Scientist: The target is ferredoxin from Actinomycetes: MKVTVDQDKCVSSGQCVLNASEVFDQRDEDGVVVLLESEPGPDQIDNARRAAAACPALAIEIQD

The starting minibinder is: PSNYKFPSKSLEKAYYAIEGFVLSLIKGASAEMKEKSKRIVVKAFEKAKPSELDIIEMMLDDFEEMVEENHPEHLDEFEELKEKFEEARKRILN

Modelled complex:
């Protein structure tokens, strides 16, 4: 699994961090998504998929 | 989610940041995650234009009603956010 983010689309909701705190973080100054791990391990796959689905701006893309 | 178009990007970010904070309460996020989410919302309040303040207040009132009706155990934490909004409003209008 490979994960990418589009910071320009991000609306700072924090759904990414709420669903997958080991894969995503938010910048302190504006809450825009930061990618911590672009190739999450097997234990994080469901969390990363849930984060991508929950993102209101569709700023997270997953490639299998 | 919604087909609604926000009048500005800053109002869109404020709406979704508030929603994210509410969801962090409902889903039982760690104290650390809830606090970071609250700080992000407060920063959006601080960047609001005077013309945006009434809209943000309406957003907060809508979320408060939902929290009070469906998740009353989290109402006190939500009210803390409203207090931060009133502080930011005073600074902006001062």
């Amino acid at each position: 699994m490979k994960v990418t983010v589009d910071q320009d689309k991000c609306v700072s909701s924090g759904q990414c961090v709420l669903n997958a705190s080991e894969v995503f973080d938010q910048r302190d100054e504006d809450g825009v998504v930061v990618l911590l791990e672009s190739e999450p391990g097997p234990d994080q796959i469901d969390n990363a998929r849930r984060a991508a689905a929950a993102c209101p701006a569709l700023a997270i893309e997953i490639q299998d | 989610p919604s087909n609604y178009k926000f009048p500005s990007k800053s109002l869109e970010k404020a709406y979704y940041a508030i929603e994210g904070f509410v969801l962090s309460l409902i889903k039982g996020a760690s104290a650390e995650m809830k606090e970071k989410s609250k700080r992000i919302v407060v920063k959006a309040f601080e960047k609001a234009k005077p013309s945006e303040l009434d809209i943000i207040e309406m957003m907060l009132d809508d979320f408060e009603e939902m929290v009070e009706e469906n998740h009353p155990e989290h109402l006190d934490e939500f009210e803390e956010l409203k207090e931060k909004f009133e502080e930011a409003r005073k600074r902006i209008l001062n």

Colleague: All structures and binding effects here are predicted by computation, not measured in a laboratory.

Scientist: The first design combines E12R, K13L and L23Q. Binder Glu12 and Lys13 pack against target Val11, while Leu23 grazes target Gln15 and Leu18. Which way does predicted affinity move?

Colleague: Sharply downward. No reliable bound arrangement emerges, and the three mutations' effects can't be separated. The starting binder remains our template.

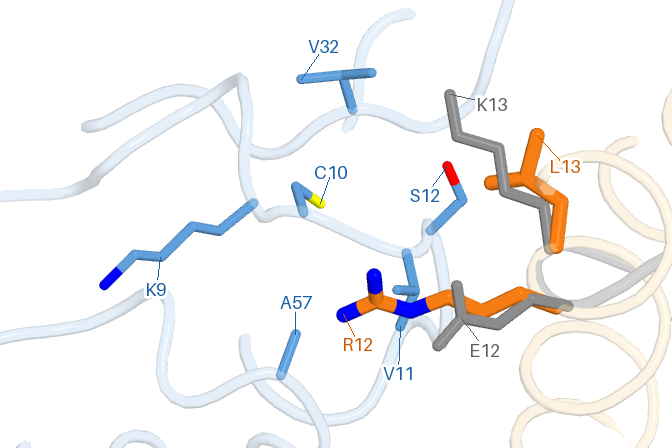
K13L and E12R near target Cys10, Val11 and Ser12, with old side chains gray, new ones orange and target residues blue. These views use one predicted model apiece and draw its polar contacts as dashes; the description keeps to bonds found in a majority of the models.

Scientist: Binder Ser24 just brushes target Leu18. Is S24N predicted to improve on the template?

Colleague: No, it's roughly equal, so we keep serine. Asn24 brushes target Gln15 and Leu18, and binder Leu23 settles against Gln15. This peripheral spot seems to tolerate either small polar residue.

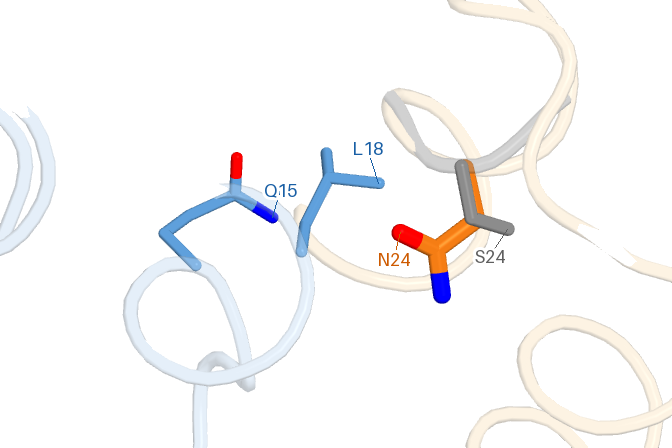
S24N beside target Gln15 and Leu18.

Scientist: Take E12R with L23E, replacing the glutamate on target Val11 and the leucine near target Gln15 and Leu18. Does the binder gain or lose predicted affinity?

Colleague: It loses a great deal, with no dependable placement. Lys13 is intact this time, so reversing the charge at 12, making 23 polar, or both, seems damaging enough.

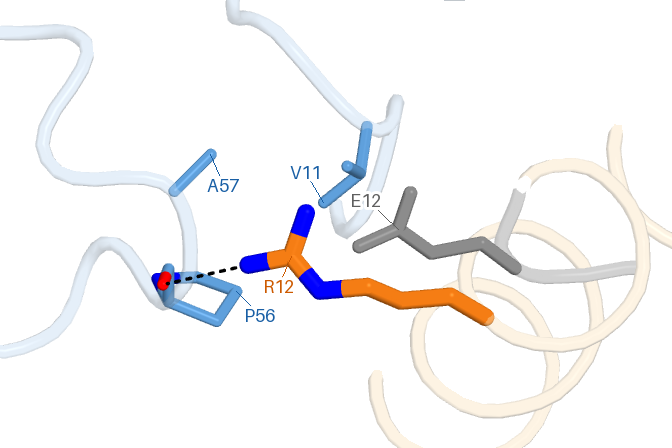
E12R near target Val11, Pro56 and Ala57.

Scientist: Now Y16K, M33A and I40V. Binder Tyr16 lies against target Val11, Ser13 and Pro56, Met33 against Val17 and Leu18, and Ile40 against Gln26 and Gly31. Is binding expected to be worse?

Colleague: Yes, far worse, and the complex becomes uncertain. Losing an aromatic ring and shortening two nonpolar side chains probably strips packing from both binding helices.

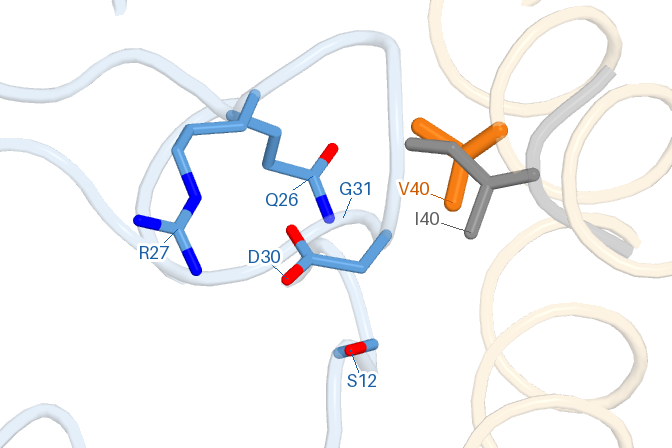
I40V near target Gln26, Asp30 and Gly31.

Scientist: Binder Gly20 grazes target Ser13 and Gln15, Leu23 grazes Gln15 and Leu18, and Lys27 rests on Leu18. Rate G20E, L23D and K27G together: positive, negative or null?

Colleague: Strongly negative in the prediction, with no clear docking. Two new carboxylates may be unwelcome on an acidic target, and glycine has no side chain to cover Leu18.

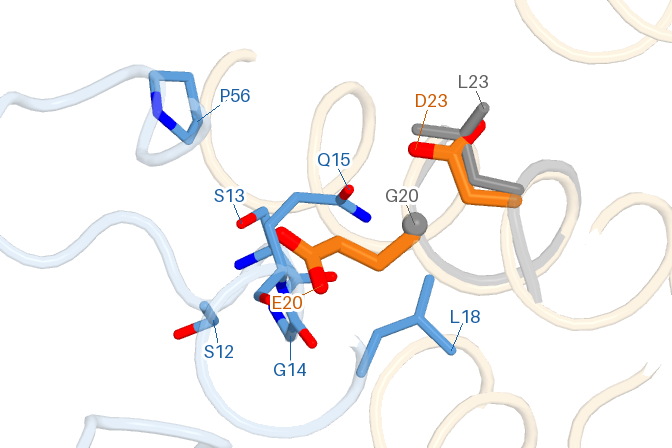
G20E and L23D, overlaid on the earlier design's pose, near target Ser13, Gln15 and Leu18.

Scientist: Does E12L alone, replacing the glutamate against target Val11, loosen the binder's predicted hold?

Colleague: Yes, it does. Leu12 still packs on Val11, and binder Lys9 gains a hydrogen bond to the target's Asp8 backbone, so the contacts don't explain the loss. A nonpolar neighbor doesn't guarantee that a greasier residue helps.

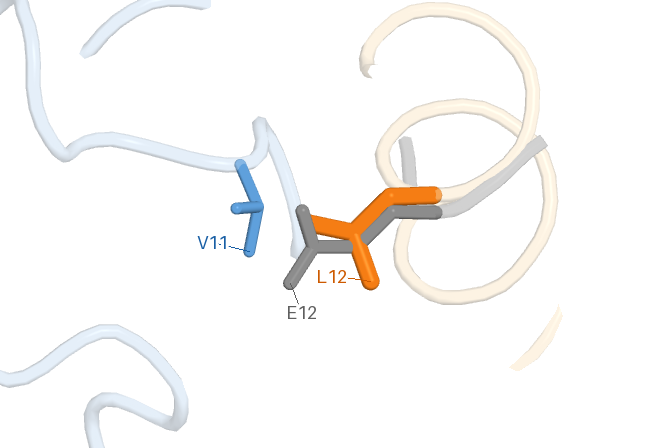
E12L beside target Val11.

Scientist: Binder Ala17 lightly touches target Ser12 and Ser13. Where does A17S take computed affinity?

Colleague: Upward, making this the new template. Ser17 lightly touches target Val11 as well as both serines, and binder Lys9 hydrogen-bonds to the Asp8 backbone. A small hydroxyl may suit this polar loop, though no hydrogen bond from it appears.

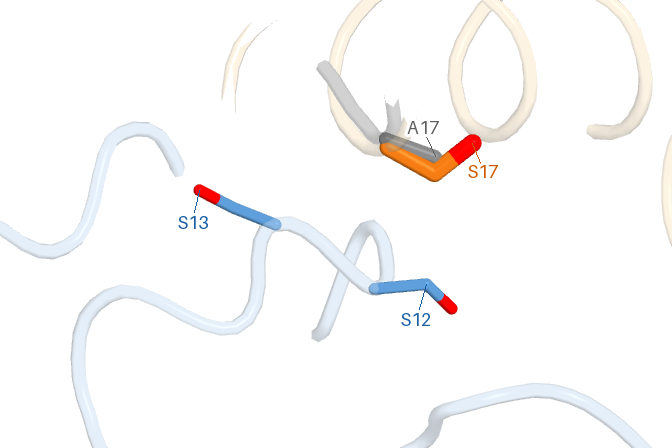
A17S beside target Ser12 and Ser13.

Scientist: G20M replaces the glycine that skims target Ser13 and Gln15. Is that a predicted improvement?

Colleague: No, a big step backward, without a convincing bound position. The helix probably passes too close to the target here to fit a long side chain, which would also fit the earlier design containing G20E.

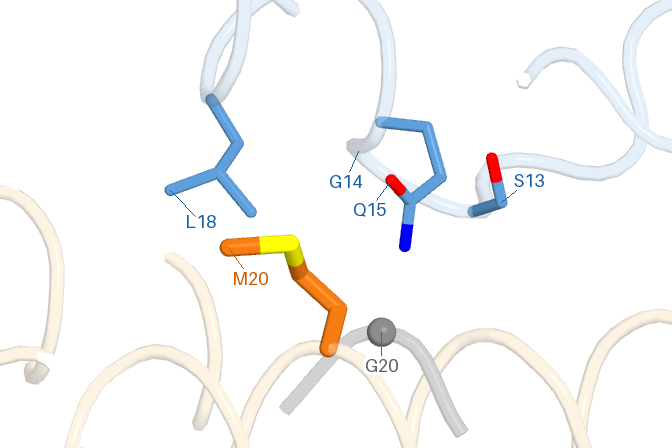
G20M near target Ser13, Gly14, Gln15 and Leu18.

Scientist: Next come E12L, A29I and M33E. Binder Glu12 contacts target Val11, Ala29 in the loop grazes Leu18, and Met33 covers Val17 and Leu18. A predicted gain or loss?

Colleague: A heavy loss, leaving the binding mode unresolved. E12L was already unfavorable alone, and placing a charge against the target's nonpolar Val17 and Leu18 plausibly adds to the cost.

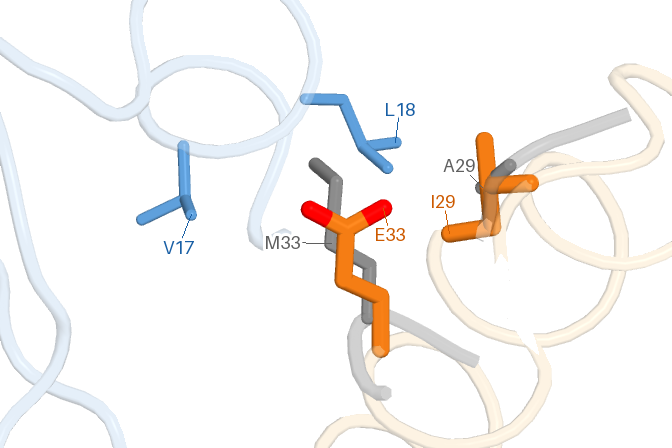
M33E and A29I near target Val17 and Leu18.

Scientist: Binder Lys43 packs against target Glu29 and forms a salt bridge with it. Is K43Q expected to bind worse?

Colleague: Yes, worse. Gln43 hydrogen-bonds to the backbone of target Asp28 and Glu29, and binder Pro1 meets target Leu58, but the salt bridge and Lys9's bond to Asp8 disappear. This acidic loop appears to prefer a positive partner.

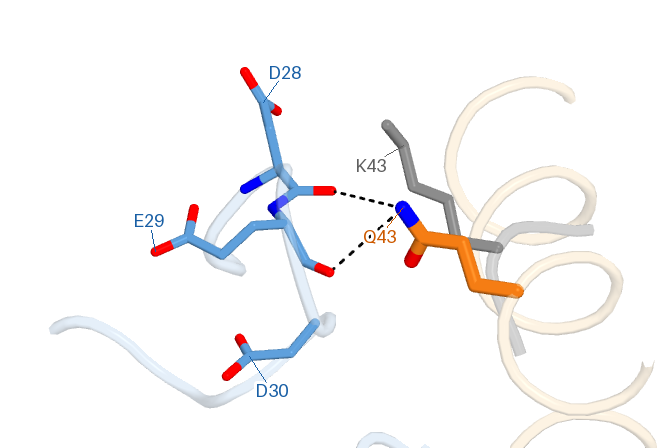
K43Q beside target Asp28, Glu29 and Asp30.

Scientist: How would you rate E12R, K13I and L23Q? Binder Glu12 and Lys13 sit on target Val11, and Leu23 now rests on Gln15.

Colleague: Predicted to be very negative, with no trustworthy complex. It resembles the first design, and neither isoleucine at 13 nor the template's Ser17 rescues the combination.

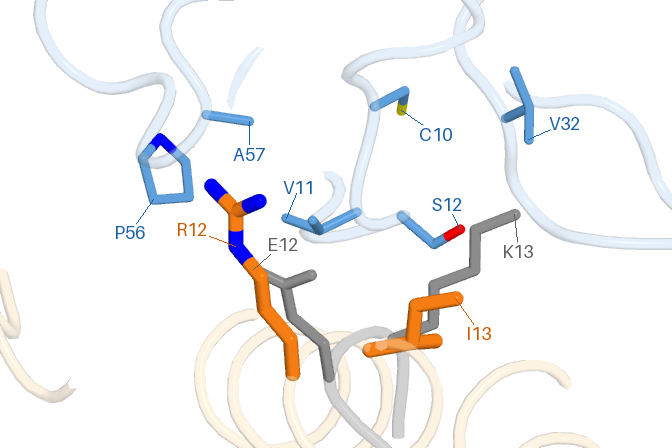
K13I and E12R near target Cys10, Val11 and Ser12.

Scientist: Consider K13T, S17V and K84A. Binder Lys13 packs on target Val11, Ser17 skims Val11 through Ser13, and Lys84 has no lasting target contact. Do they weaken the modelled hold?

Colleague: Yes, greatly. Thr13 hardly reaches Val11, Val17 presses on target Ser12, and Ala84 stays clear, while binder Lys43 gains a bond to the Asp28 backbone. Lost reach at 13 or crowding at 17 could be responsible, and both new residues are beta-branched, which helices tend to disfavor.

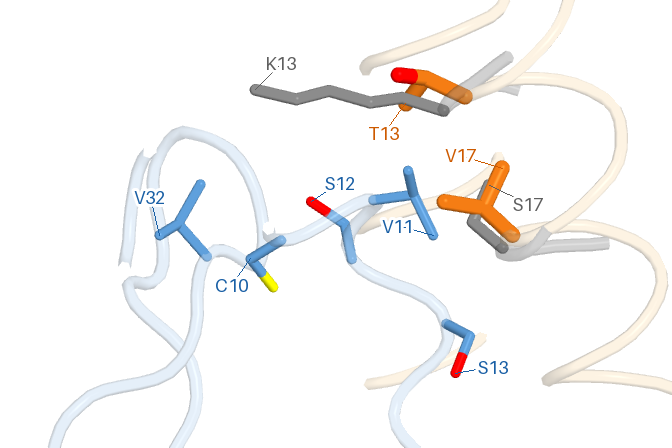
K13T and S17V near target Val11, Ser12 and Ser13.

Scientist: Binder Lys13 meets target Val11, Tyr16 spans Val11, Ser13 and Pro56, and Ala29 brushes Leu18. Which way does predicted affinity go with K13M, Y16V and A29H?

Colleague: Steeply down, and the binder has no well-defined placement. Valine probably can't cover the surface that tyrosine does, although the other mutations may contribute.

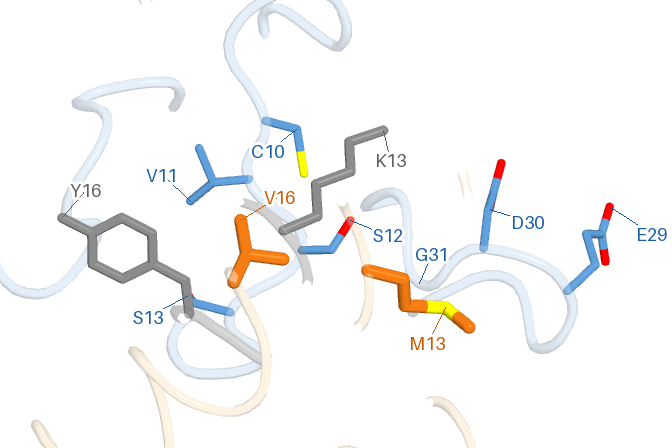
Y16V and K13M near target Val11, Ser12 and Ser13.

Scientist: Binder Met33 lies on target Val17 and Leu18, and Lys47 hydrogen-bonds to the Glu29 backbone. Are M33L and K47R together expected to beat the template?

Colleague: Yes, and both carry forward. Arg47 keeps that bond and adds packing against target Asp30, while Leu33 only grazes Val17. Arginine's broad, positive end may suit the acidic loop, but neither mutation appears alone, so the credit stays with the pair.

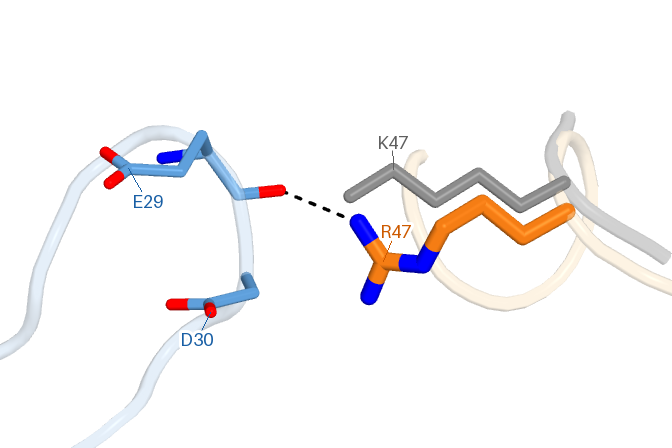
K47R beside target Glu29 and Asp30.

Scientist: Does S17D, replacing the serine that skims target Val11, Ser12 and Ser13, gain or lose computed affinity?

Colleague: It loses badly, and no credible complex forms. Since serine outdoes alanine and the valine-containing design fares poorly, this site probably has room for a hydroxyl but little tolerance for more bulk or a negative charge.

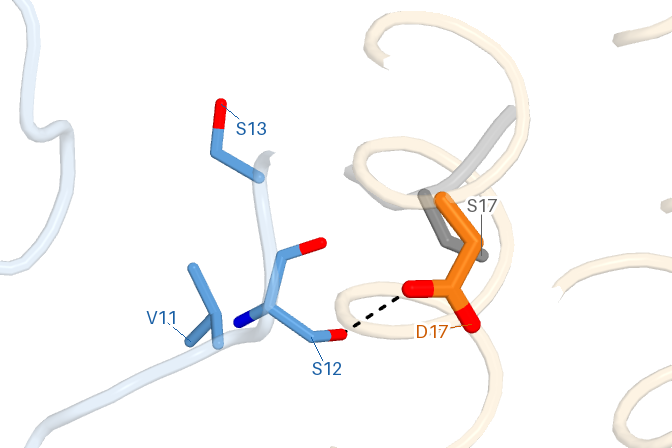
S17D near target Val11, Ser12 and Ser13.

Scientist: Binder Lys9 hydrogen-bonds to the backbone of target Asp8 and Lys9. Will K9R bind worse in the prediction?

Colleague: No, about equally, so the template stands. Arg9 keeps both bonds and adds one to the target's Cys10 backbone. Either long, positive donor seems to serve, and an extra bond needn't bring a gain.

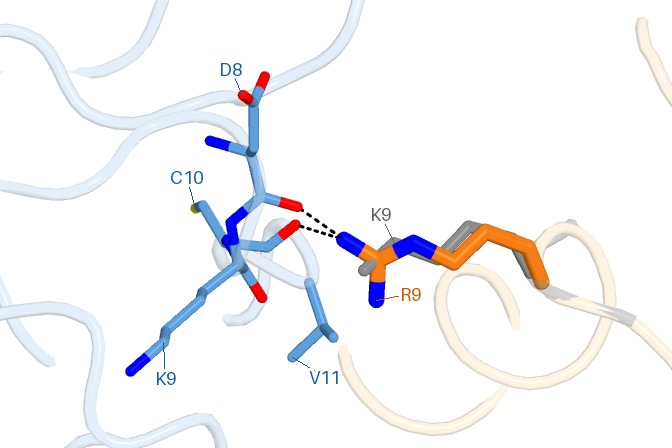
K9R beside target Asp8, Lys9 and Cys10.

Scientist: Rate E12M with I40L. Binder Glu12 packs on target Val11, and Ile40 on Gln26 and Gly31.

Colleague: Strongly negative, as computed. Met12 and Leu40 keep those contacts, Leu40 adds target Asp30, and binder Leu23 packs on Gln15, but Arg47 loses its packing on Asp30. Leucine may displace the arginine, and removing Glu12 may cost something, as it does with E12L.

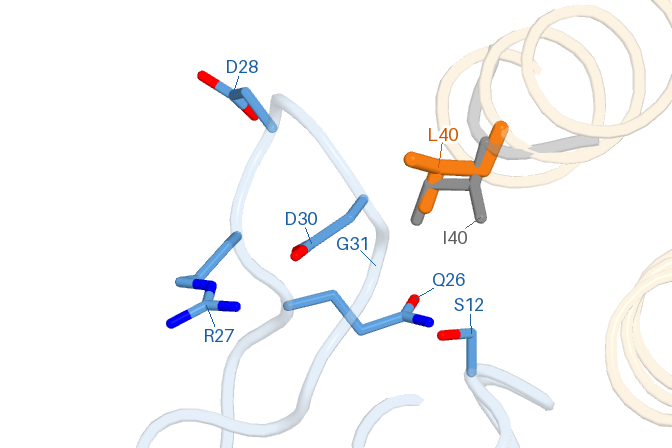
I40L near target Gln26, Asp30 and Gly31.

Scientist: Now K9R, S24T and E79Q. Binder Lys9 bonds to the backbone of target Asp8 and Lys9, Ser24 rests on Leu18, and Glu79 makes no steady target contact. Is the predicted hold reduced?

Colleague: No, it becomes firmer, and all three are kept. Arg9 bonds to the Asp8 and Cys10 backbone, Thr24 grazes Leu18, and Gln79 stays off the interface. Binder Leu23 and Leu33 pack on target Gln15 and Val17, respectively. K9R alone made little difference, so the gain may involve subtle repacking or reduced negative charge, but no single cause is isolated.

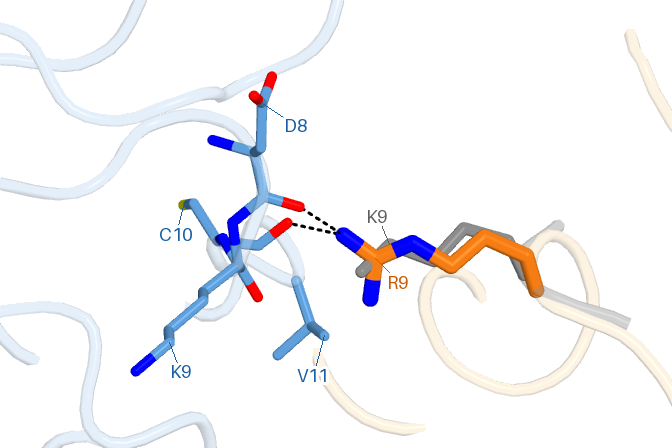
K9R near target Asp8, Cys10 and Val11.

Scientist: Which design is best overall?

Colleague: That last one, carrying K9R, A17S, S24T, M33L, K47R and E79Q. It is predicted to bind far better than the start, with a confidently modelled interface. Its sequence is: PSNYKFPSRSLEKAYYSIEGFVLTLIKGASAELKEKSKRIVVKAFERAKPSELDIIEMMLDDFEEMVEENHPEHLDEFQELKEKFEEARKRILN

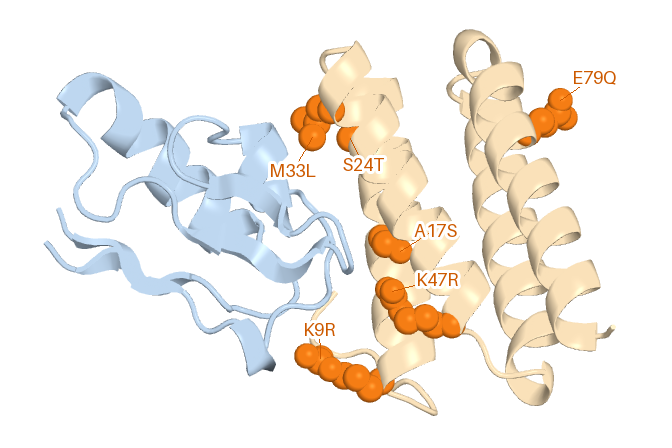
The final complex, with the target pale blue, the binder pale orange and side chains that differ from the start as orange spheres.

Scientist: What does this target want from a binder?

Colleague: The predictions favor two helices with different jobs. On the first, Glu12, Lys13 and aromatic Tyr16 pack around target Val11, while lysine or arginine at 9 donates hydrogen bonds to the target backbone. Positions 17 and 20 do best small, as serine and glycine. Leu23, Lys27 and, from the second helix, nonpolar Leu33 cover target Gln15, Val17 and Leu18.

The second helix also sets Ile40 against target Gln26 and Gly31, and offers positive side chains to the acidic stretch from Asp25 to Asp30: Lys43, Arg47 and Lys36, which forms salt bridges with Asp25 and Asp28 but is never varied.

Single mutations argue against bulk at 20, aspartate at 17, leucine at 12 and neutralizing 43. With less certainty, since they come only in combinations, the predictions also disfavor replacing Lys13, Tyr16 or Ile40, making 23 polar, and putting a negative charge at 33.